Mutations at the interface of a minibinder with SufE

A methionine, set in a loop between a cysteine and a serine, marks the site studied here on SufE from Thiocystis, a protein probably involved in iron-sulfur center assembly. All structures and binding effects described below are computed, and none has been measured.

The target sequence is: MRHDDIQEIIDNFELLGDWDQRYQYLVELGERMPRMPVEDKTDANRVMECMSLVHVAAHPDPDRRGHLFYTGDCDTAIIKGVVALLVELFSGKTPADIESLDVDDLFKGLRLEEHLSPNRHVGVYAIVNKMKRQAQG

The starting binder, a helical protein of 71 residues, is: RRLSEDEIWDRYADAWKANPTYAQILDIEEELREMERWRRENPDRPFSEKQEELYEELKERLRRLRREAAQ

Here is the predicted structure of the unmutated complex.
């Protein structure tokens, strides 16, 4: 399941062709991400290590005990798209499944390493680490 | 175990330097604005040497990509 979810995202990206098309898809994912409630946009939910203004929040699923869902937002187009991917990937899972997610496979499959600066990667790892910490507590 | 900021920079610097793309104009413009905002909001923390090098490289890459796009 966890491996299949990451592979499914990668497979969909491979259908899109070159990086210009994949970039545009990430931007569109960010634009279509459900609006984060203003009460979730607290300093505690801000990813301080990221130069982009990023908020992420974990919530217990009231209908599925032991599962979480996430909300997120960002003020820059490409990182908002990455947040949208992460929100979709992390939501609907238990804390144990979230802890075991290997997002390095995702980022390598999307070829983010050659298209995002090292500074942008610092921000993306910070987002992942915060989402995993939120699942623990 | 979480990667430190230095470990992330070490892992990704070489790969990023290898490939310009046209989509990078929009992303570089956003990253420059973010770095400038971050510097304004954190006046007690000057850019590290790596961050200064990135900032200058982004400006030079943006100039090059804009020139190529105009041809």
């Amino acid at each position: 399941m966890r491996h299949d979810d990451i592979q499914e995202i990668i497979d969909n990206f491979e259908l899109l062709g070159d990086w210009d098309q994949r970039y545009q898809y990430l931007v569109e994912l960010g634009e279509r991400m459900p609006r984060m409630p203003v009460e979730d946009k607290t300093d505690a939910n801000r990813v301080m290590e990221c130069m982009s203004l990023v908020h992420v929040a974990a919530h217990p699923d009231p209908d599925r005990r032991g599962h979480l869902f996430y909300t997120g937002d960002c003020d820059t187009a490409i990182i908002k798209g990455v947040v949208a991917l992460l929100v979709e990937l992390f939501s609907g899972k238990t804390p144990a499944d979230i802890e075991s997610l290997d997002v390095d496979d995702l980022f390598k499959g999307l070829r983010l390493e050659e298209h995002l600066s090292p500074n942008r990667h610092v921000g993306v790892y910070a987002i992942v680490n915060k989402m995993k910490r939120q699942a623990q507590g | 175990r979480r990667l430190s900021e230095d470990e992330i920079w070490d892992r990704y610097a070489d790969a990023w330097k290898a490939n310009p793309t046209y989509a990078q104009i929009l992303d570089i413009e956003e990253e420059l604005r973010e770095m400038e905002r971050w510097r304004r909001e954190n006046p007690d923390r000057p850019f590290s040497e790596k961050q200064e090098e990135l900032y200058e490289e982004l400006k030079e890459r943006l100039r090059r990509l804009r020139r190529e796009a105009a041809q």

Each design mutates the current lead, the best binder so far, which at first is the starting sequence.

(1) The first design changes Trp16 to Gln and Glu34 to Trp. Trp16, in a binder loop, lies against target residues His115 to Pro118. Glu34, on the second helix, hydrogen-bonds to the target's Ser52 and Thr76 and pairs with its Arg120. Versus the current lead, this design is predicted to bind worse, and it is set aside. No reliable complex emerges. A bulky indole may suit the polar site poorly, although the loss of aromatic packing at position 16 could also matter.

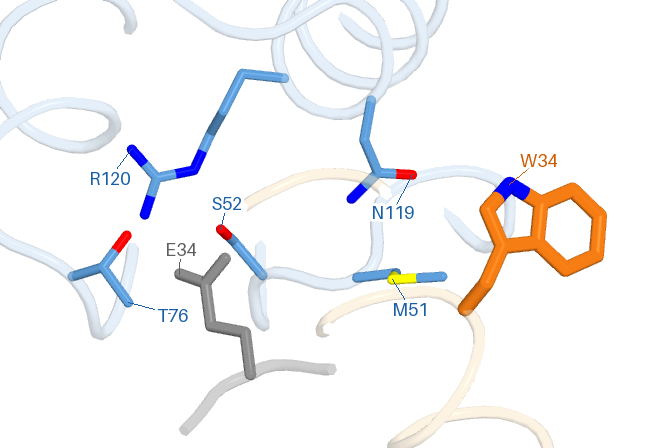
Glu34 to Trp, overlaid on the preceding pose near target Met51, Ser52, Thr76 and Arg120, with the old side chain gray, the new one orange and target residues blue. Each close-up shows one of several predicted models, with close polar atoms joined by dashes; the discussion ignores those that don't recur across predictions.

(2) The same two positions, with the same initial contacts, now change from Trp16 to Phe and Glu34 to Asp. The computed affinity far exceeds that of the current lead, and both mutations are carried forward. Phe16 still covers target Leu116 to Pro118. Asp34 keeps the glutamate's polar partners and adds packing against target Met51, while binder Glu41 gains a salt bridge to target Arg46. The shorter acid may let the helix sit closer, but the two contributions cannot be separated.

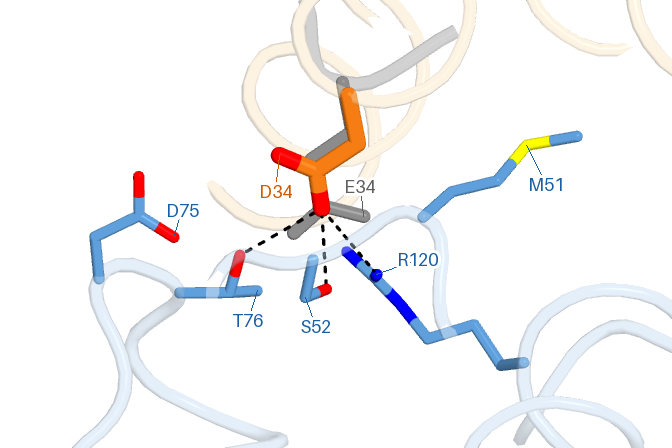
Glu34 to Asp, with target Met51, Ser52, Asp75, Thr76 and Arg120.

(3) Glu31 to Asp shortens a second-helix acid that hydrogen-bonds to target Ser117 and Asn119 and forms a salt bridge with target Arg120. Predicted affinity is essentially unaltered, and Glu31 stays. Aspartate reaches all three partners, which suggests that either length can place a carboxylate here.

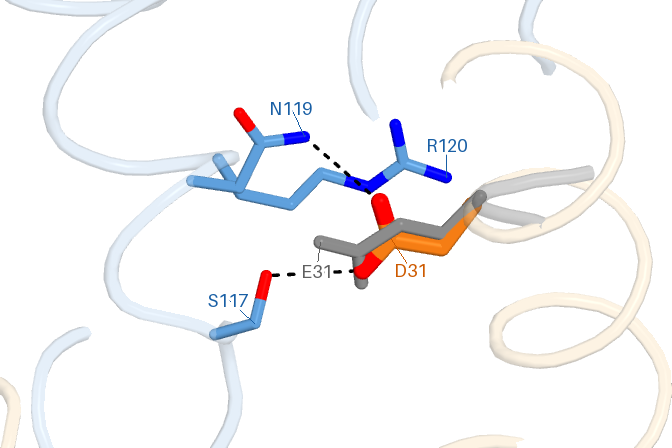
Glu31 to Asp, with target Ser117, Asn119 and Arg120.

(4) Glu49 to Pro alters a third-helix residue that makes no consistent contact with the target. Applied to this binder, the mutation is predicted to be neutral, and it is not retained. Proline also stays clear of the target, and its rigid backbone is apparently tolerated.

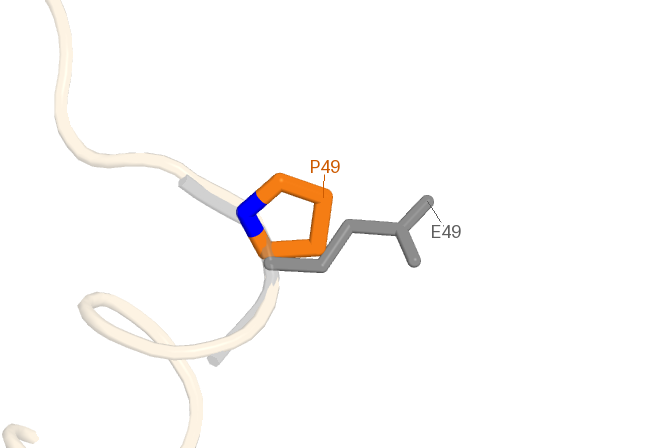
Glu49 to Pro, with no target residue near enough to be drawn.

(5) Arg37 to Ala truncates a second-helix residue that forms a salt bridge with target Asp75. The modelled binding is weaker than that of the current lead, so Arg37 remains. Alanine finds no lasting partner, and the links from binder Asp34 to target Thr76 and from binder Glu41 to target Arg46 also disappear. The arginine probably steadies this stretch of helix, perhaps by offsetting the repulsion between binder Asp34 and target Asp75.

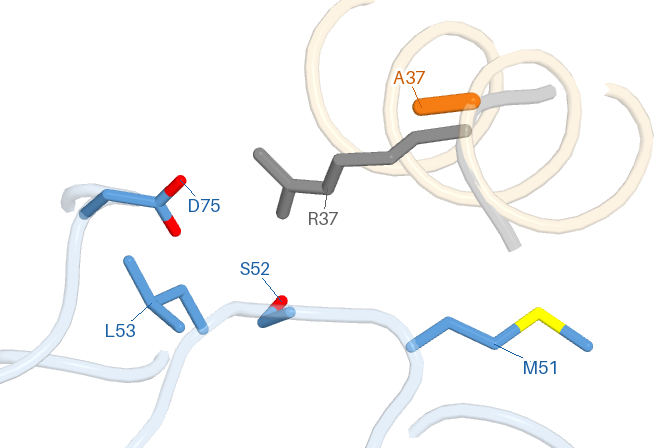
Arg37 to Ala, with target Met51, Ser52, Leu53 and Asp75.

(6) Trp9 to Met accompanies Arg37 to Trp. On the first helix, Trp9 rests against target Pro118, Asn119 and Val122, while Arg37 pairs with target Asp75. The expected affinity trails far behind that of the current lead, and neither mutation is kept. The binder has no dependable placement. Loss of the positive charge is a plausible cause, given the alanine result, though Met9 may contribute.

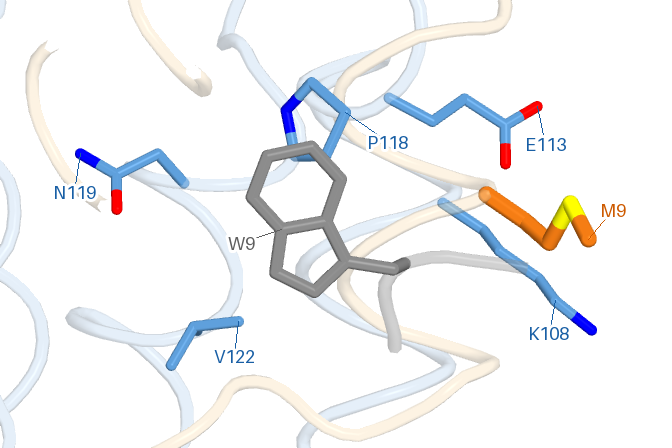
Trp9 to Met, overlaid on the preceding pose near target Pro118, Asn119 and Val122.

(7) This design combines Ala13 to Ile with Asp34 to Tyr. Ala13, on the first helix, only grazes target Pro118, whereas Asp34 engages target Met51, Ser52, Thr76 and Arg120. Predicted affinity is severely compromised, and the current lead stands. No convincing pose is obtained. As with tryptophan, a ring at position 34 may crowd a site suited to a carboxylate, but the larger Ile13 could also interfere.

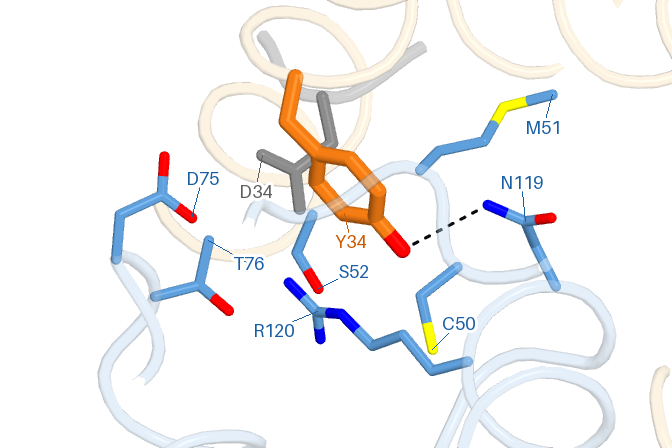
Asp34 to Tyr, with target Met51, Ser52, Asp75, Thr76 and Arg120.

(8) Arg2 to Pro affects the binder's N-terminal loop, where the arginine touches target Asn129 and lies near the like charge of target Arg133. The mutation is computed to be neutral for binding and is not adopted. Proline preserves the Asn129 contact and removes the charge, so any repulsion at this edge seems to cost little.

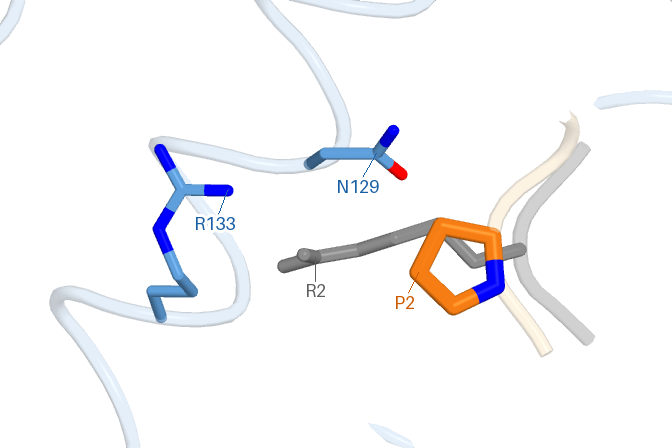
Arg2 to Pro, with target Asn129 and Arg133.

(9) Ile8 to Arg introduces a charge on the first helix, where isoleucine packs against target His121, Val122 and Tyr125. The design is predicted to bind about as well as the current lead, which is retained. Arginine keeps only Tyr125, and binder Arg2, Leu3 and Glu5 lose their contacts too. That so much packing can go suggests that the N-terminal region contributes little.

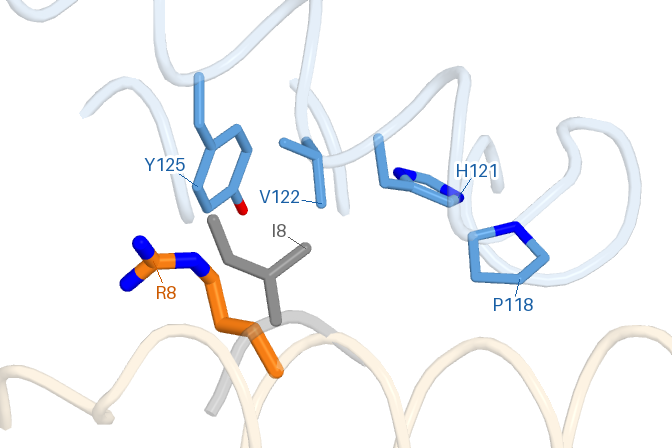
Ile8 to Arg, with target Pro118, His121, Val122 and Tyr125.

(10) Asn19 to Ser is paired with Arg37 to Tyr. Asn19, in a binder loop, hydrogen-bonds to target His115 and the backbone of target Glu114, and Arg37 bridges to target Asp75. The modelled affinity falls far below that of the current lead, and both mutations are dropped. Ser19 holds Glu114 but loses His115. Tyr37 makes no stable contact, and the bridge from binder Glu41 to target Arg46 breaks again. This fits a need for charge at position 37, without excluding a cost from serine.

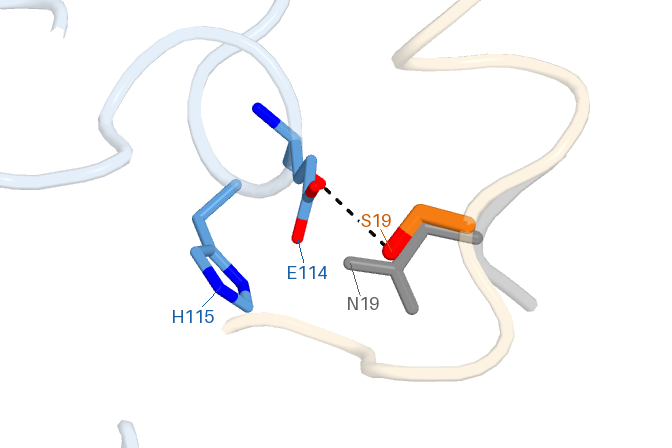
Asn19 to Ser, with target Glu114 and His115.

(11) The next design makes Trp9 to Phe and Gln24 to Lys. Trp9 contacts target Pro118, Asn119 and Val122, while Gln24, on the second helix, hydrogen-bonds to target Asp20 and touches target Tyr23. Expected affinity is about unchanged, and the current lead stays. Phe9 keeps the same neighbours, and Lys24 forms a salt bridge with Asp20. Binder Asp27 gains a hydrogen bond to Tyr23 but loses its bridge to target Arg120, so gains and losses may cancel.

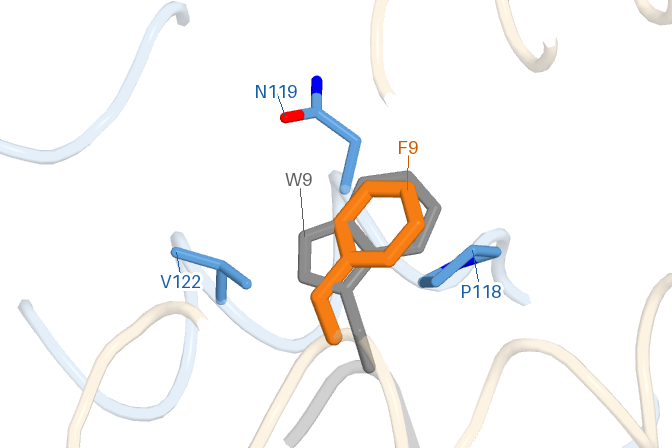
Trp9 to Phe, with target Pro118, Asn119 and Val122.

(12) Leu26 to Met and Met35 to Val both lie on the second helix. Leu26 brushes target Tyr23, and Met35 packs against target Met51. Together, the mutations are predicted to be strongly detrimental, and they are discarded. Met26 remains marginal, while Val35 only skims target Met51 and Asn119. A short, branched side chain may cover Met51 poorly, and valine is also less favorable in helices, although its effect is not isolated.

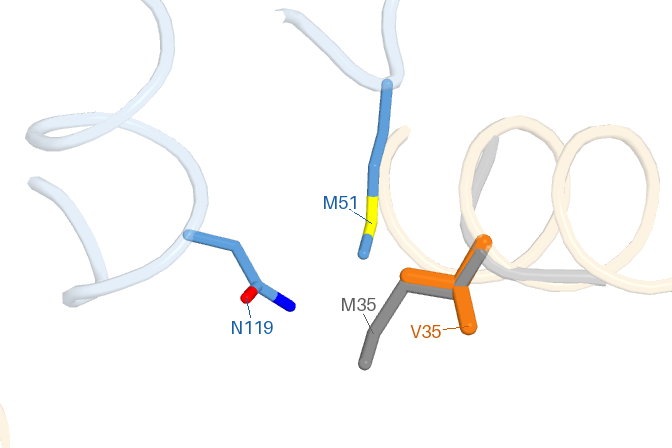
Met35 to Val, with target Met51 and Asn119.

(13) Phe16 to Tyr comes with Glu30 to Arg. Phe16 lies on target Leu116 to Pro118. Glu30, on the second helix, touches target Thr76 and hydrogen-bonds to the backbone of target Ala77. Versus the current lead, computed binding is far worse, and neither change survives. The complex cannot be modelled with confidence. Arginine cannot accept a hydrogen bond from a backbone amide as glutamate can, which offers one explanation, and the added hydroxyl at position 16 offers another.

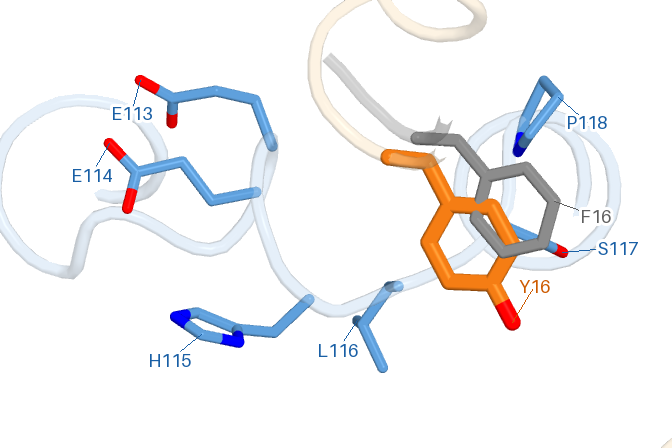
Phe16 to Tyr, with target residues Glu113 to Pro118.

(14) Trp9 to Ile is combined with Ala15 to Pro. Trp9 packs on target Pro118, Asn119 and Val122, and Ala15, in the loop after the first helix, touches target Glu113. The predicted affinity exceeds that of the current lead, and both mutations are carried forward. The pose shifts: Ile9 has no steady partner, Pro15 just reaches target Gln21, and binder Arg2, Leu3 and Glu5 lose their contacts. Binder Asp27 gains a hydrogen bond to target Tyr23. Proline may redirect the first helix, but the contacts alone do not explain the gain.

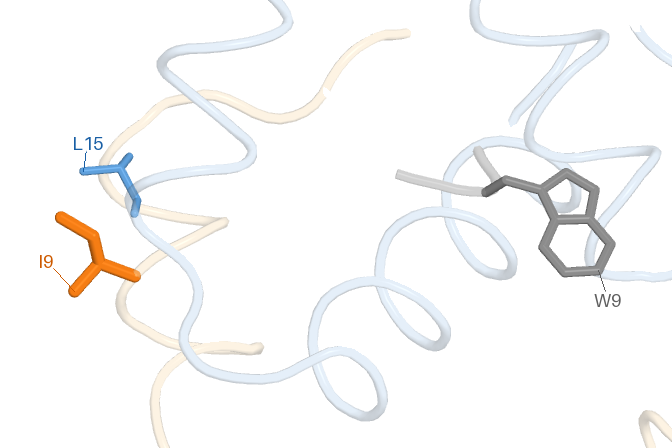
Trp9 to Ile, with the two binders superposed near target Leu15.

(15) Ile8 to Lys revisits a residue that, in the shifted pose, packs against target Asn12, Leu15, Leu16 and Tyr25. Modelled affinity is improved, and Lys8 is retained. The lysine makes no persistent target contact, so no new interaction accounts for the result. It may discourage an unhelpful placement of the first helix, whereas the earlier arginine, which made no difference, was tested in another pose.

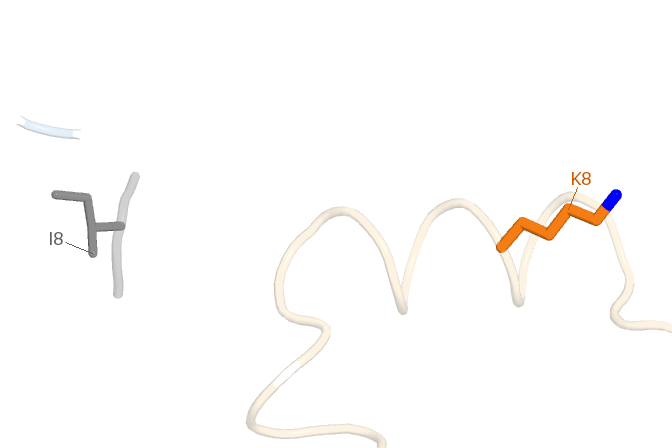
Ile8 to Lys, with the two binders superposed and no target residue near enough to be drawn.

(16) Phe16 to Leu is paired with Asp34 to Leu. Phe16 now has no regular target contact, while Asp34 still packs on target Met51 and hydrogen-bonds to target Ser52 and Thr76. The pair is predicted to be highly detrimental and is not kept. No credible pose results. Leucine is close to aspartate in shape but cannot accept hydrogen bonds, which points to polarity at position 34, although Leu16 might disturb the binder's fold.

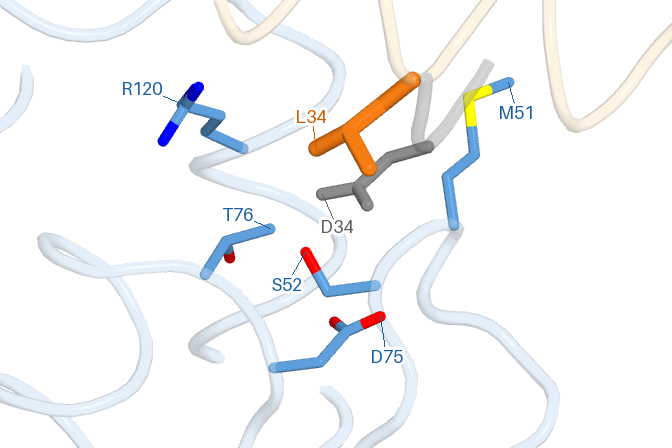
Asp34 to Leu, with target Met51, Ser52, Asp75, Thr76 and Arg120.

The best binder overall is design 15, which carries Ile8 to Lys, Trp9 to Ile, Ala15 to Pro, Trp16 to Phe and Glu34 to Asp. It is predicted to bind far better than the starting design, through a confidently modelled interface.

Its sequence is: RRLSEDEKIDRYADPFKANPTYAQILDIEEELRDMERWRRENPDRPFSEKQEELYEELKERLRRLRREAAQ

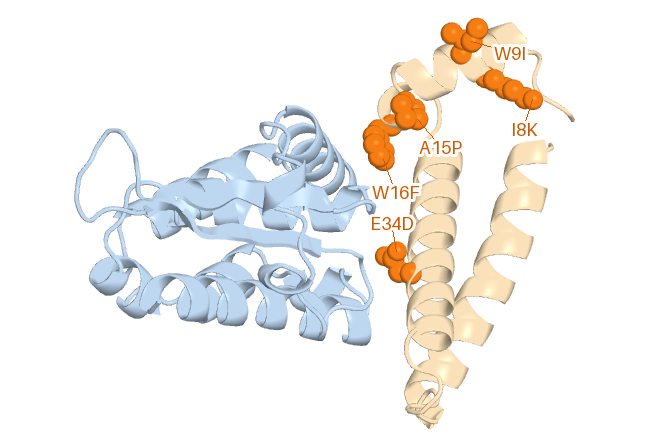
The final complex, with the target pale blue, the binder pale orange and the side chains that differ from the start as orange spheres.

Against this target, the predictions favor an interface carried by the binder's second helix. Acids at positions 27 and 31 pair with target Arg120 and hydrogen-bond to target Tyr23 and Ser117, respectively, with either Glu or Asp serving at 31. Glu30 meets the backbone of target Ala77, and a small acid at 34 bonds to target Ser52 and Thr76. Arg33 and Arg37 complement target Asp75, and Glu41 pairs with target Arg46. Hydrophobic packing comes from Met35 and Trp38 on target Met51, and from Leu54, on the third helix, against target Ser117 and Asn119. The first helix needs no steady contact.

The predictions argue most directly against removing the arginine at 37. They also disfavor aromatic or aliphatic residues at 34, charge reversal at 30 and valine at 35, although each of these is seen only alongside a second mutation.